A nanobody against an Aeromonadaceae Arm DNA-binding domain-containing protein

A phenylalanine, set between a tyrosine and a proline where a helix gives way to a loop, is the landmark of this site on an Arm DNA-binding domain-containing protein from Aeromonadaceae. The binder is a nanobody of 117 residues. All the structures and binding outcomes that follow come from computation, and none has been measured.

Target sequence, possibly one domain of the protein: MGSIRSREGKLFFDFHYQMIRCREQTLLKDTKLNRCKLEKIMGEIDGAIRLGRFIYRDYFPNSKRCAQFDQCDVATQQLIASQPESPSLISNMCHRRCKNDPLTPE

Starting nanobody: QVQLVESGGGLVQSGDSLRLSCTASGRTLKLYREGWYRQAPGKRRELVADIDYEGNTNYADSVKGRFTISRDNTKDTVYLQMNSLKPEDTAVYYCNAEHLITGLDYWGKGTQVTVSS

The two are predicted to dock like this:
């Protein structure tokens, strides 16, 4: 489960993807309204990760982390395009080299 | 990169209707406010309508009640339904998508709408 946190009055996403901790800074001030908006988006991201349908670049196109995940996410994107209603197959297609745990069998 | 492609412009008579479409090619756009702007010759580009990530809409006063913005996420397409067109609506109409969080945006090339008397 990811969270929305604040640094110097601005909100950022703090979550894990492919066993890597990701922090994505926004330009949004820490207000109740902005937290509500970002927590809904964080929930959408958490759900997409669970279903194997998350594409990092779709949510954070200017992030330096995009190159880190592009290889795995390209395969996910191609599978989504061919089978948009089959999220369980997508989670099975994500290759191990996109994870930082070489001993995990998946 | 993402490209926005407008269609549906043309020459029509006063009182007619037109529907503009804006389709995103390439990557699916998440978390974008999408909208329509217009620019008449010799005038500044102005907002016509936009629709945010949650579906909330906003309209320029000059088009309220006549224009409707809508979005079909299954087609990555945003529409502008323009009813009761007036000669004052004559302009190049531009599609725009702006990322909610970072402000990164994309613009289409524009489509001409001409309304004659």
């Amino acid at each position: 489960m990811g969270s929305i946190r604040s640094r110097e009055g601005k909100l950022f996403f703090d979550f894990h993807y492919q066993m890597i901790r990701c922090r994505e800074q926004t330009l949004l001030k820490d207000t109740k309204l902005n937290r509500c908006k970002l927590e809904k988006i964080m929930g959408e991201i958490d759900g997409a990760i669970r279903l194997g349908r998350f594409i990092y670049r779709d949510y954070f196109p200017n992030s330096k982390r995009c190159a880190q995940f592009d290889q795995c996410d390209v395969a996910t994107q191609q599978l989504i395009a061919s089978q948009p209603e089959s999220p369980s197959l997508i989670s099975n297609m994500c290759h191990r080299r996109c994870k930082n745990d070489p001993l995990t069998p998946e | 990169q993402v490209q926005l492609v407008e269609s549906g412009g043309g020459l029509v008579q006063s009182g007619d209707s037109l529907r503009l479409s804006c389709t995103a090619s390439g990557r699916t756009l998440k978390l974008y406010r999408e909208g329509w702007y217009r620019q008449a010759p010799g005038k500044r580009r102005e907002l016509v309508a936009d629709i945010d990530y949650e579906g909330n809409t906003n309209y320029a006063d000059s088009v309220k009640g006549r224009f409707t913005i809508s979005r079909d996420n299954t087609k990555d397409t945003v529409y502008l339904q323009m009813n009761s067109l007036k000669p004052e609506d004559t302009a190049v109409y531009y599609c725009n998508a702006e990322h909610l969080i970072t402000g990164l945006d994309y613009w289409g090339k524009g489509t001409q709408v001409t309304v004659s008397s």

Residues are numbered sequentially along each chain, without an antibody numbering scheme. Every mutation is in the binder, and each mutant is built on and compared with the baseline, the best design up to that point.

1. T28Y puts a large aromatic ring in CDR1. The starting design has no reliable pose, so the threonine has no known partners. If we introduce T28Y, the prediction is steady binding. The mutant cannot be placed with confidence either, leaving no contacts to interpret, and the baseline stands.

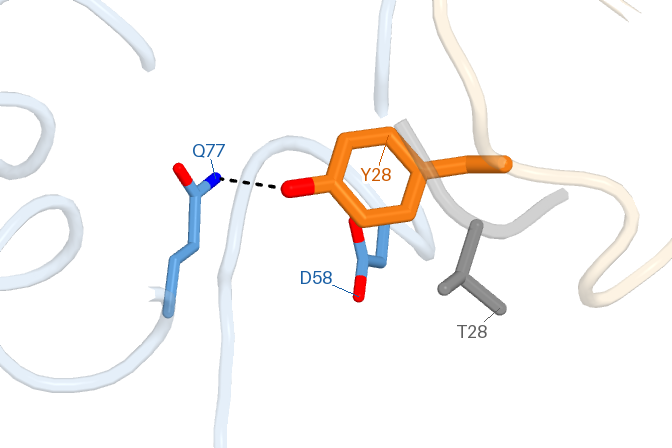
T28Y near target D58 and Q77, with the old side chain gray, the new one orange and target residues blue. Each close-up shows one of several predicted models, with close polar atoms joined by dashes; a bond that most other predictions lack is treated as absent in the text.

2. T28S removes a methyl group from the same unplaced threonine and keeps its hydroxyl. The predicted outcome is essentially no change in affinity. The serine just grazes target D58, a contact apparently too slight to matter, and is not retained.

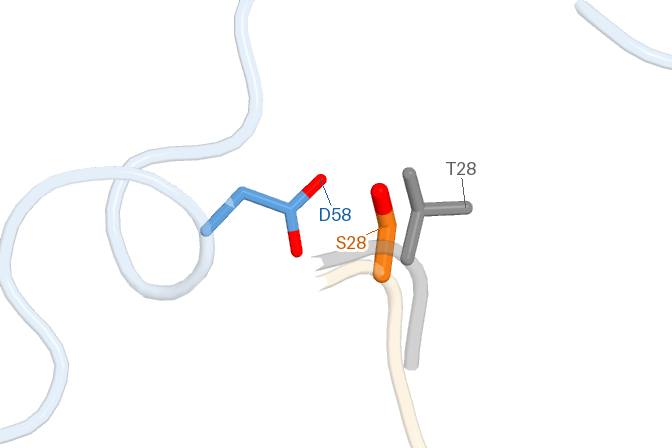
T28S shown with target D58.

3. L31T replaces a CDR1 leucine, whose partners are likewise undefined, with a smaller, polar residue. After L31T, the binder is predicted to show a loss in affinity relative to the baseline. Neither design has a dependable pose, so contacts cannot explain the loss. The leucine stays.

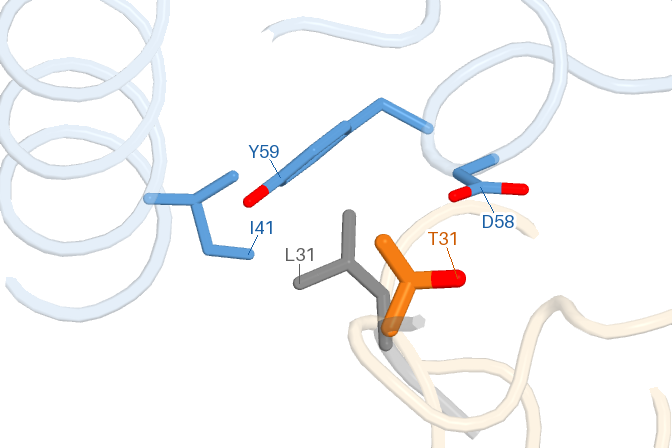
L31T shown with target I41, D58 and Y59.

4. T102Q exchanges a CDR3 threonine, also without assignable contacts, for a longer side chain ending in an amide. The likely effect is that binding gets stronger. The model now places the binder, with Q102 lying against target F60 and N62 and hydrogen-bonding to the backbone of N62. Glutamine's reach and polar tip plausibly suit a loop that offers both a ring to lie on and free backbone groups. This mutant becomes the baseline.

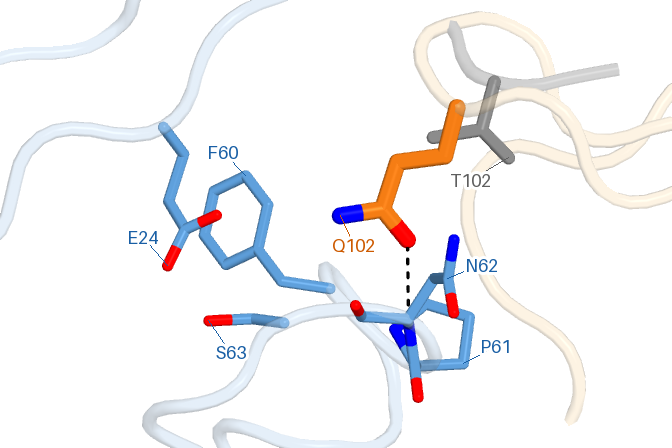
T102Q shown with target E24, F60, P61, N62 and S63.

5. Y32R trades a CDR1 tyrosine that only brushes target P61 for a flexible, positively charged residue. With R32 in place, we expect looser binding. The arginine finds no lasting partner on the target, and although binder L29 now rests on P61, that does not compensate. The tyrosine ring may matter more than its light contact suggests, perhaps by supporting the binder's loops. It is kept.

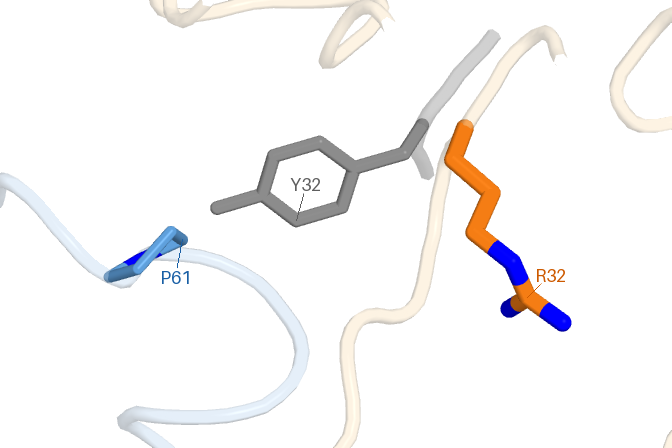
Y32R shown with target P61.

6. L100H alters a CDR3 leucine in marginal contact with target L28 and I41. The predicted outcome is a loss of affinity. The mutant no longer has a well-defined pose. Both target neighbours are aliphatic, so a polar imidazole would probably give up water there without gaining a hydrogen bond in return. The baseline is unchanged.

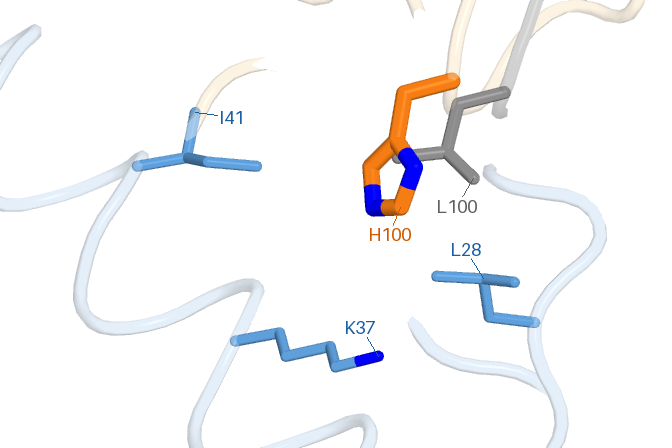
L100H shown with target L28, K37 and I41.

7. K30I removes the charge from a CDR1 lysine that lies against target D58 and Y59. After K30I, the modelled affinity is about level with the baseline. Isoleucine rests on the same residues, which suggests that the lysine contributes mainly through its hydrocarbon stem, despite the nearby aspartate. The mutation is not carried forward.

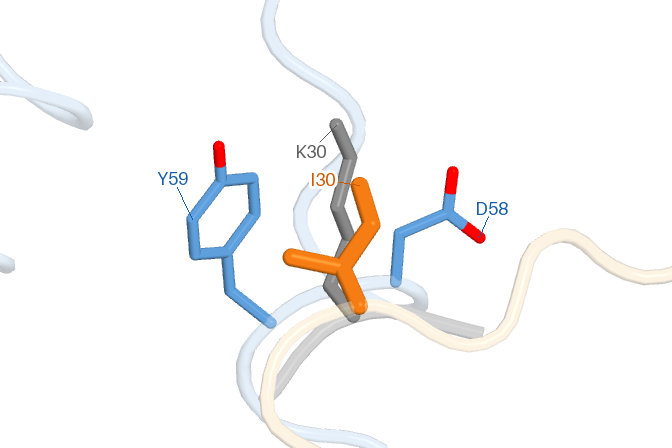
K30I with target D58 and Y59, the old binder being laid onto the new pose.

8. L104P puts proline in place of a CDR3 leucine that sits on target P61 and N62. The likely effect is that binding gets weaker. No trustworthy pose remains. Proline has less reach, lacks a backbone NH and restricts the chain, so it may both remove the leucine's packing and distort the loop that carries binder Q102. L104 stays.

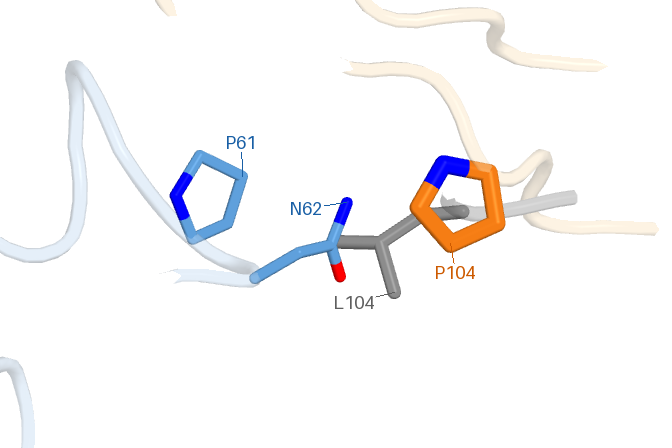
L104P shown with target P61 and N62.

9. L31V shortens the CDR1 leucine, which in the current baseline nestles against target I41 and Y59. If we introduce L31V, the model gives looser binding. The pose becomes uncertain, and the mutant is set aside. Valine is nonpolar yet shares the direction of the earlier threonine result, so polarity alone is an unlikely explanation. Both residues are short and branch at the β-carbon, and both probably fail to span the gap that leucine fills.

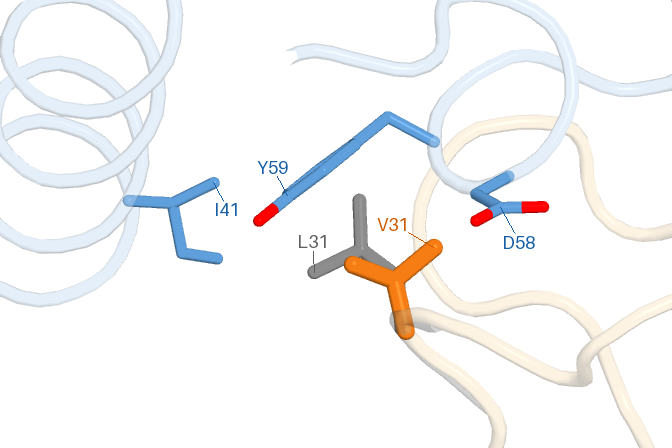
L31V with target I41, D58 and Y59, the mutant being laid onto the earlier design's pose.

10. Y32D places a short acidic side chain where the binder's tyrosine skims target P61. The predicted outcome is a loss of affinity. The mutant cannot be positioned reliably, and Y32 remains. Since charges of both signs are unfavorable here, the likelier cause is removal of the ring, or a general intolerance of charge.

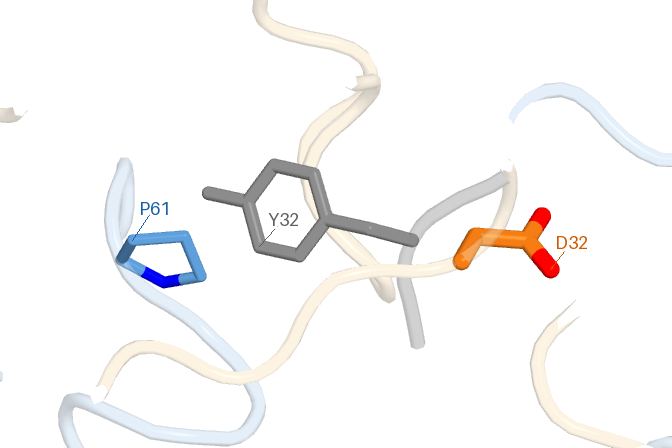
Y32D with target P61, the mutant being laid onto the earlier design's pose.

11. Y53K changes a CDR2 tyrosine that packs against target I41 and hydrogen-bonds to target E44. After Y53K, the binder is expected to lose affinity relative to the baseline. The lysine forms a salt bridge with E44, but the contact with I41 is gone. An ion pair at a protein surface competes with water, and this one apparently does not repay the lost nonpolar packing. The tyrosine is retained.

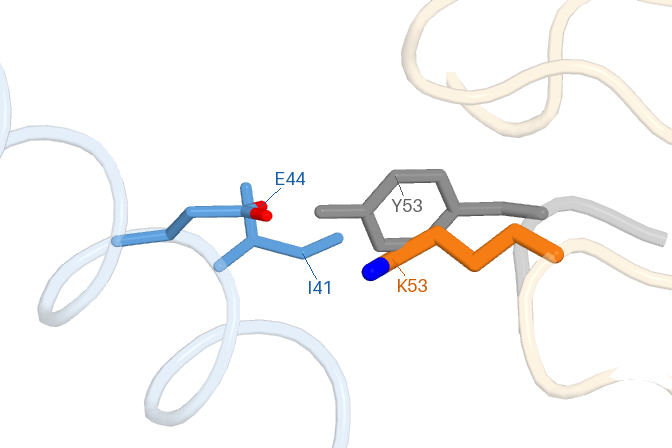
Y53K shown with target I41 and E44.

12. Y32F removes only the hydroxyl from the binder tyrosine at the edge of target P61. The likely effect is that binding gets neither stronger nor weaker. The phenylalanine settles against P61, a common pairing of aromatic and proline rings. Read alongside the arginine and aspartate mutants, this suggests that the ring is useful and the hydroxyl dispensable. The baseline keeps Y32.

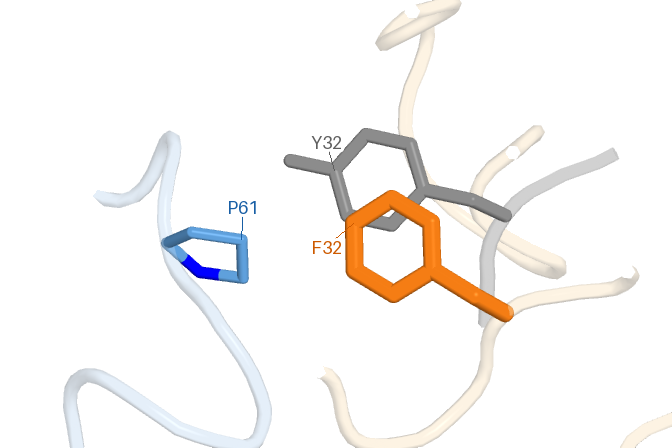
Y32F shown with target P61.

13. I101L moves a side-chain branch in CDR3. The isoleucine packs against target F13, T26 and F60, while its backbone hydrogen-bonds to that of target L27. If we introduce I101L, the prediction is much tighter binding. Leucine has the same partners and the same backbone bond, so the contacts alone do not explain the gain. Branching farther from the backbone may let it fit this largely nonpolar pocket with less strain. This mutant is the new baseline.

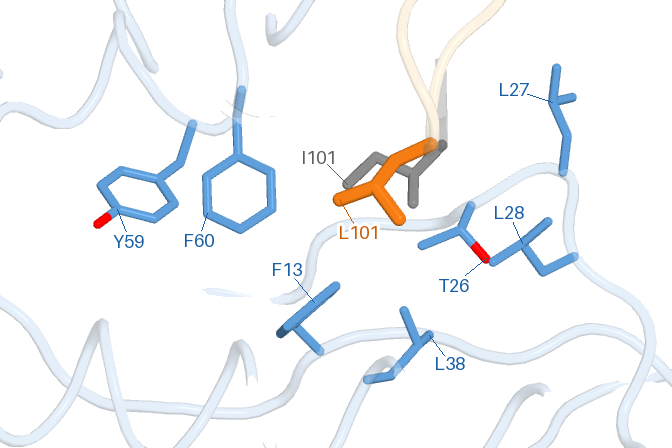
I101L shown with target F13, T26, L27, L28, L38, Y59 and F60.

14. T28S is tested again on the new baseline, where the binder's threonine makes glancing contact with target D58. The predicted outcome is no appreciable change in affinity. Serine touches D58 just as lightly and is not adopted. Together with the earlier mutants at this position, the result points to a tolerant spot on the rim of the interface.

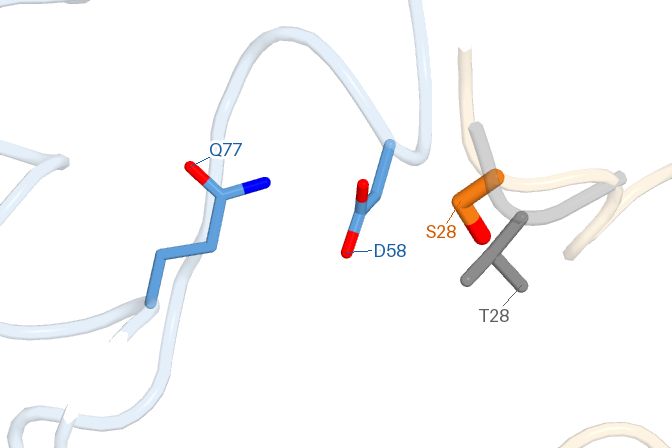
T28S shown with target D58 and Q77.

15. L101V shortens the CDR3 leucine that lies against target F13, T26 and F60 and shares a backbone hydrogen bond with target L27. After L101V, the computed affinity falls far below the baseline. Valine keeps the backbone bond and touches target T26 and L28, but reaches neither F13 nor F60. The backbone bond thus seems insufficient without a side chain that meets those aromatic rings. The baseline holds.

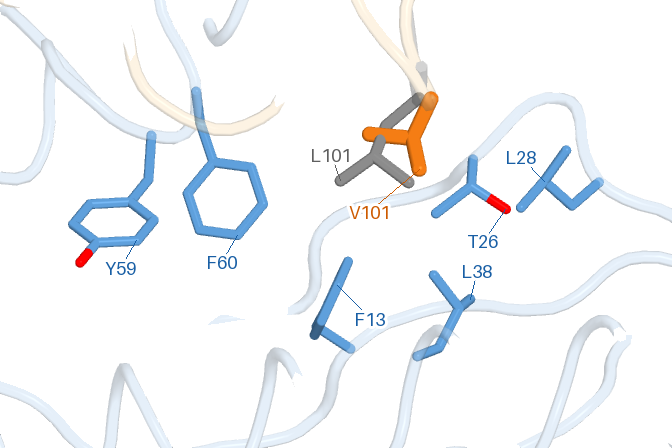
L101V shown with target F13, T26, L28, L38, Y59 and F60.

16. Y32I/Y53L makes two binder tyrosines aliphatic. Y32 lightly touches target P61, while Y53 rests on target I41 and hydrogen-bonds to target E44. The likely effect is that binding gets much weaker. The double mutant has no secure pose and is dropped. Neither mutation is tested alone, so the loss cannot be apportioned, although it agrees with the earlier hints that rings are useful at both positions.

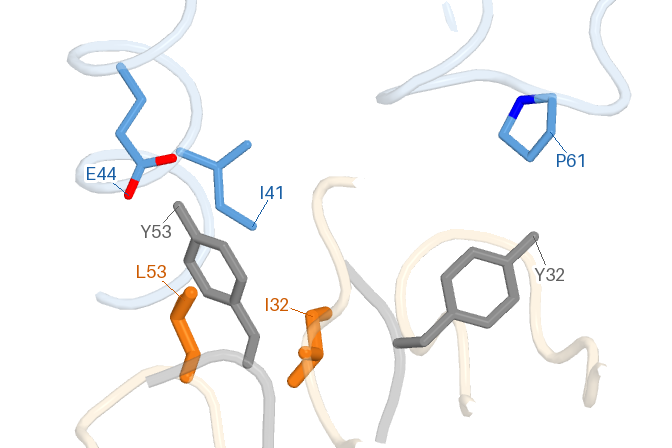
Y32I/Y53L shown with target I41, E44 and P61.

17. L100F/L101F enlarges two adjacent CDR3 leucines. L100 scarcely reaches target L28 and I41, while L101 contacts target F13, T26 and F60 and pairs with the backbone of target L27. With both phenylalanines in place, we expect tighter binding. F100 packs against target L28, K37, L38 and I41. F101 keeps the leucine's partners and backbone bond and adds target L28 and L38. The larger rings probably fill the nonpolar surface more completely, but the gain belongs to the pair, since neither mutation is isolated. Both are carried forward.

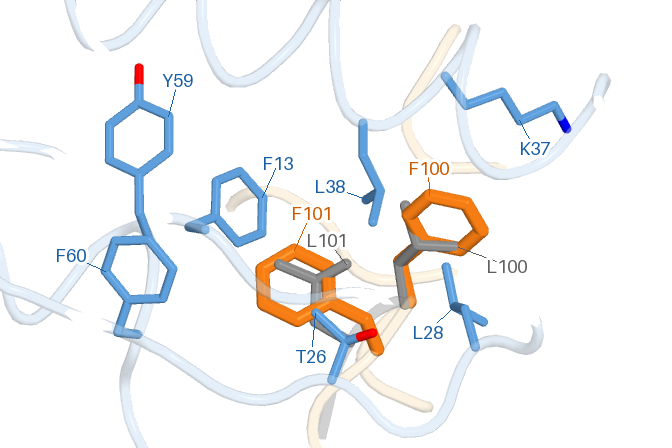
L100F/L101F shown with target F13, T26, L28, K37, L38, Y59 and F60.

The best design overall is this last mutant, L100F/I101F/T102Q relative to the start. It has a confidently modelled interface and is predicted to bind far better than the starting nanobody.

Final sequence: QVQLVESGGGLVQSGDSLRLSCTASGRTLKLYREGWYRQAPGKRRELVADIDYEGNTNYADSVKGRFTISRDNTKDTVYLQMNSLKPEDTAVYYCNAEHFFQGLDYWGKGTQVTVSS

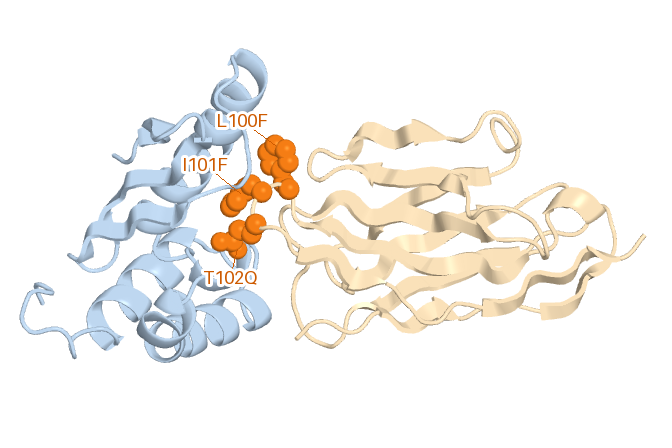
The whole final complex, with the target pale blue, the binder pale orange and the side chains that differ from the start as orange spheres.

On this target, the predictions favor a CDR3 that covers the nonpolar surface formed by target F13, L28, L38, I41 and F60. Binder position 101 is best served by a hydrophobic side chain that reaches target F13 and F60 while its backbone pairs with target L27. Leucine does much better there than isoleucine or valine, and phenylalanines at 100 and 101 together do better still. Glutamine at binder position 102 and leucine at 104 hold the target loop from F60 to N62.

Around this core, the predictions favor leucine at binder position 31, an aromatic ring at 32, and tyrosine at 53 against target I41. Binder positions 28 and 30 tolerate the substitutions tried. In the final model, binder H99 also hydrogen-bonds to the backbone of target Y59, binder E54 forms a salt bridge with target K40, and binder R27 lies against the like-charged target R57, but the value of these contacts is untested. The changes to avoid in the binder are short β-branched residues at 31 and 101, charge at 32, histidine at 100, proline at 104, and giving up ring packing at 53 for a salt bridge.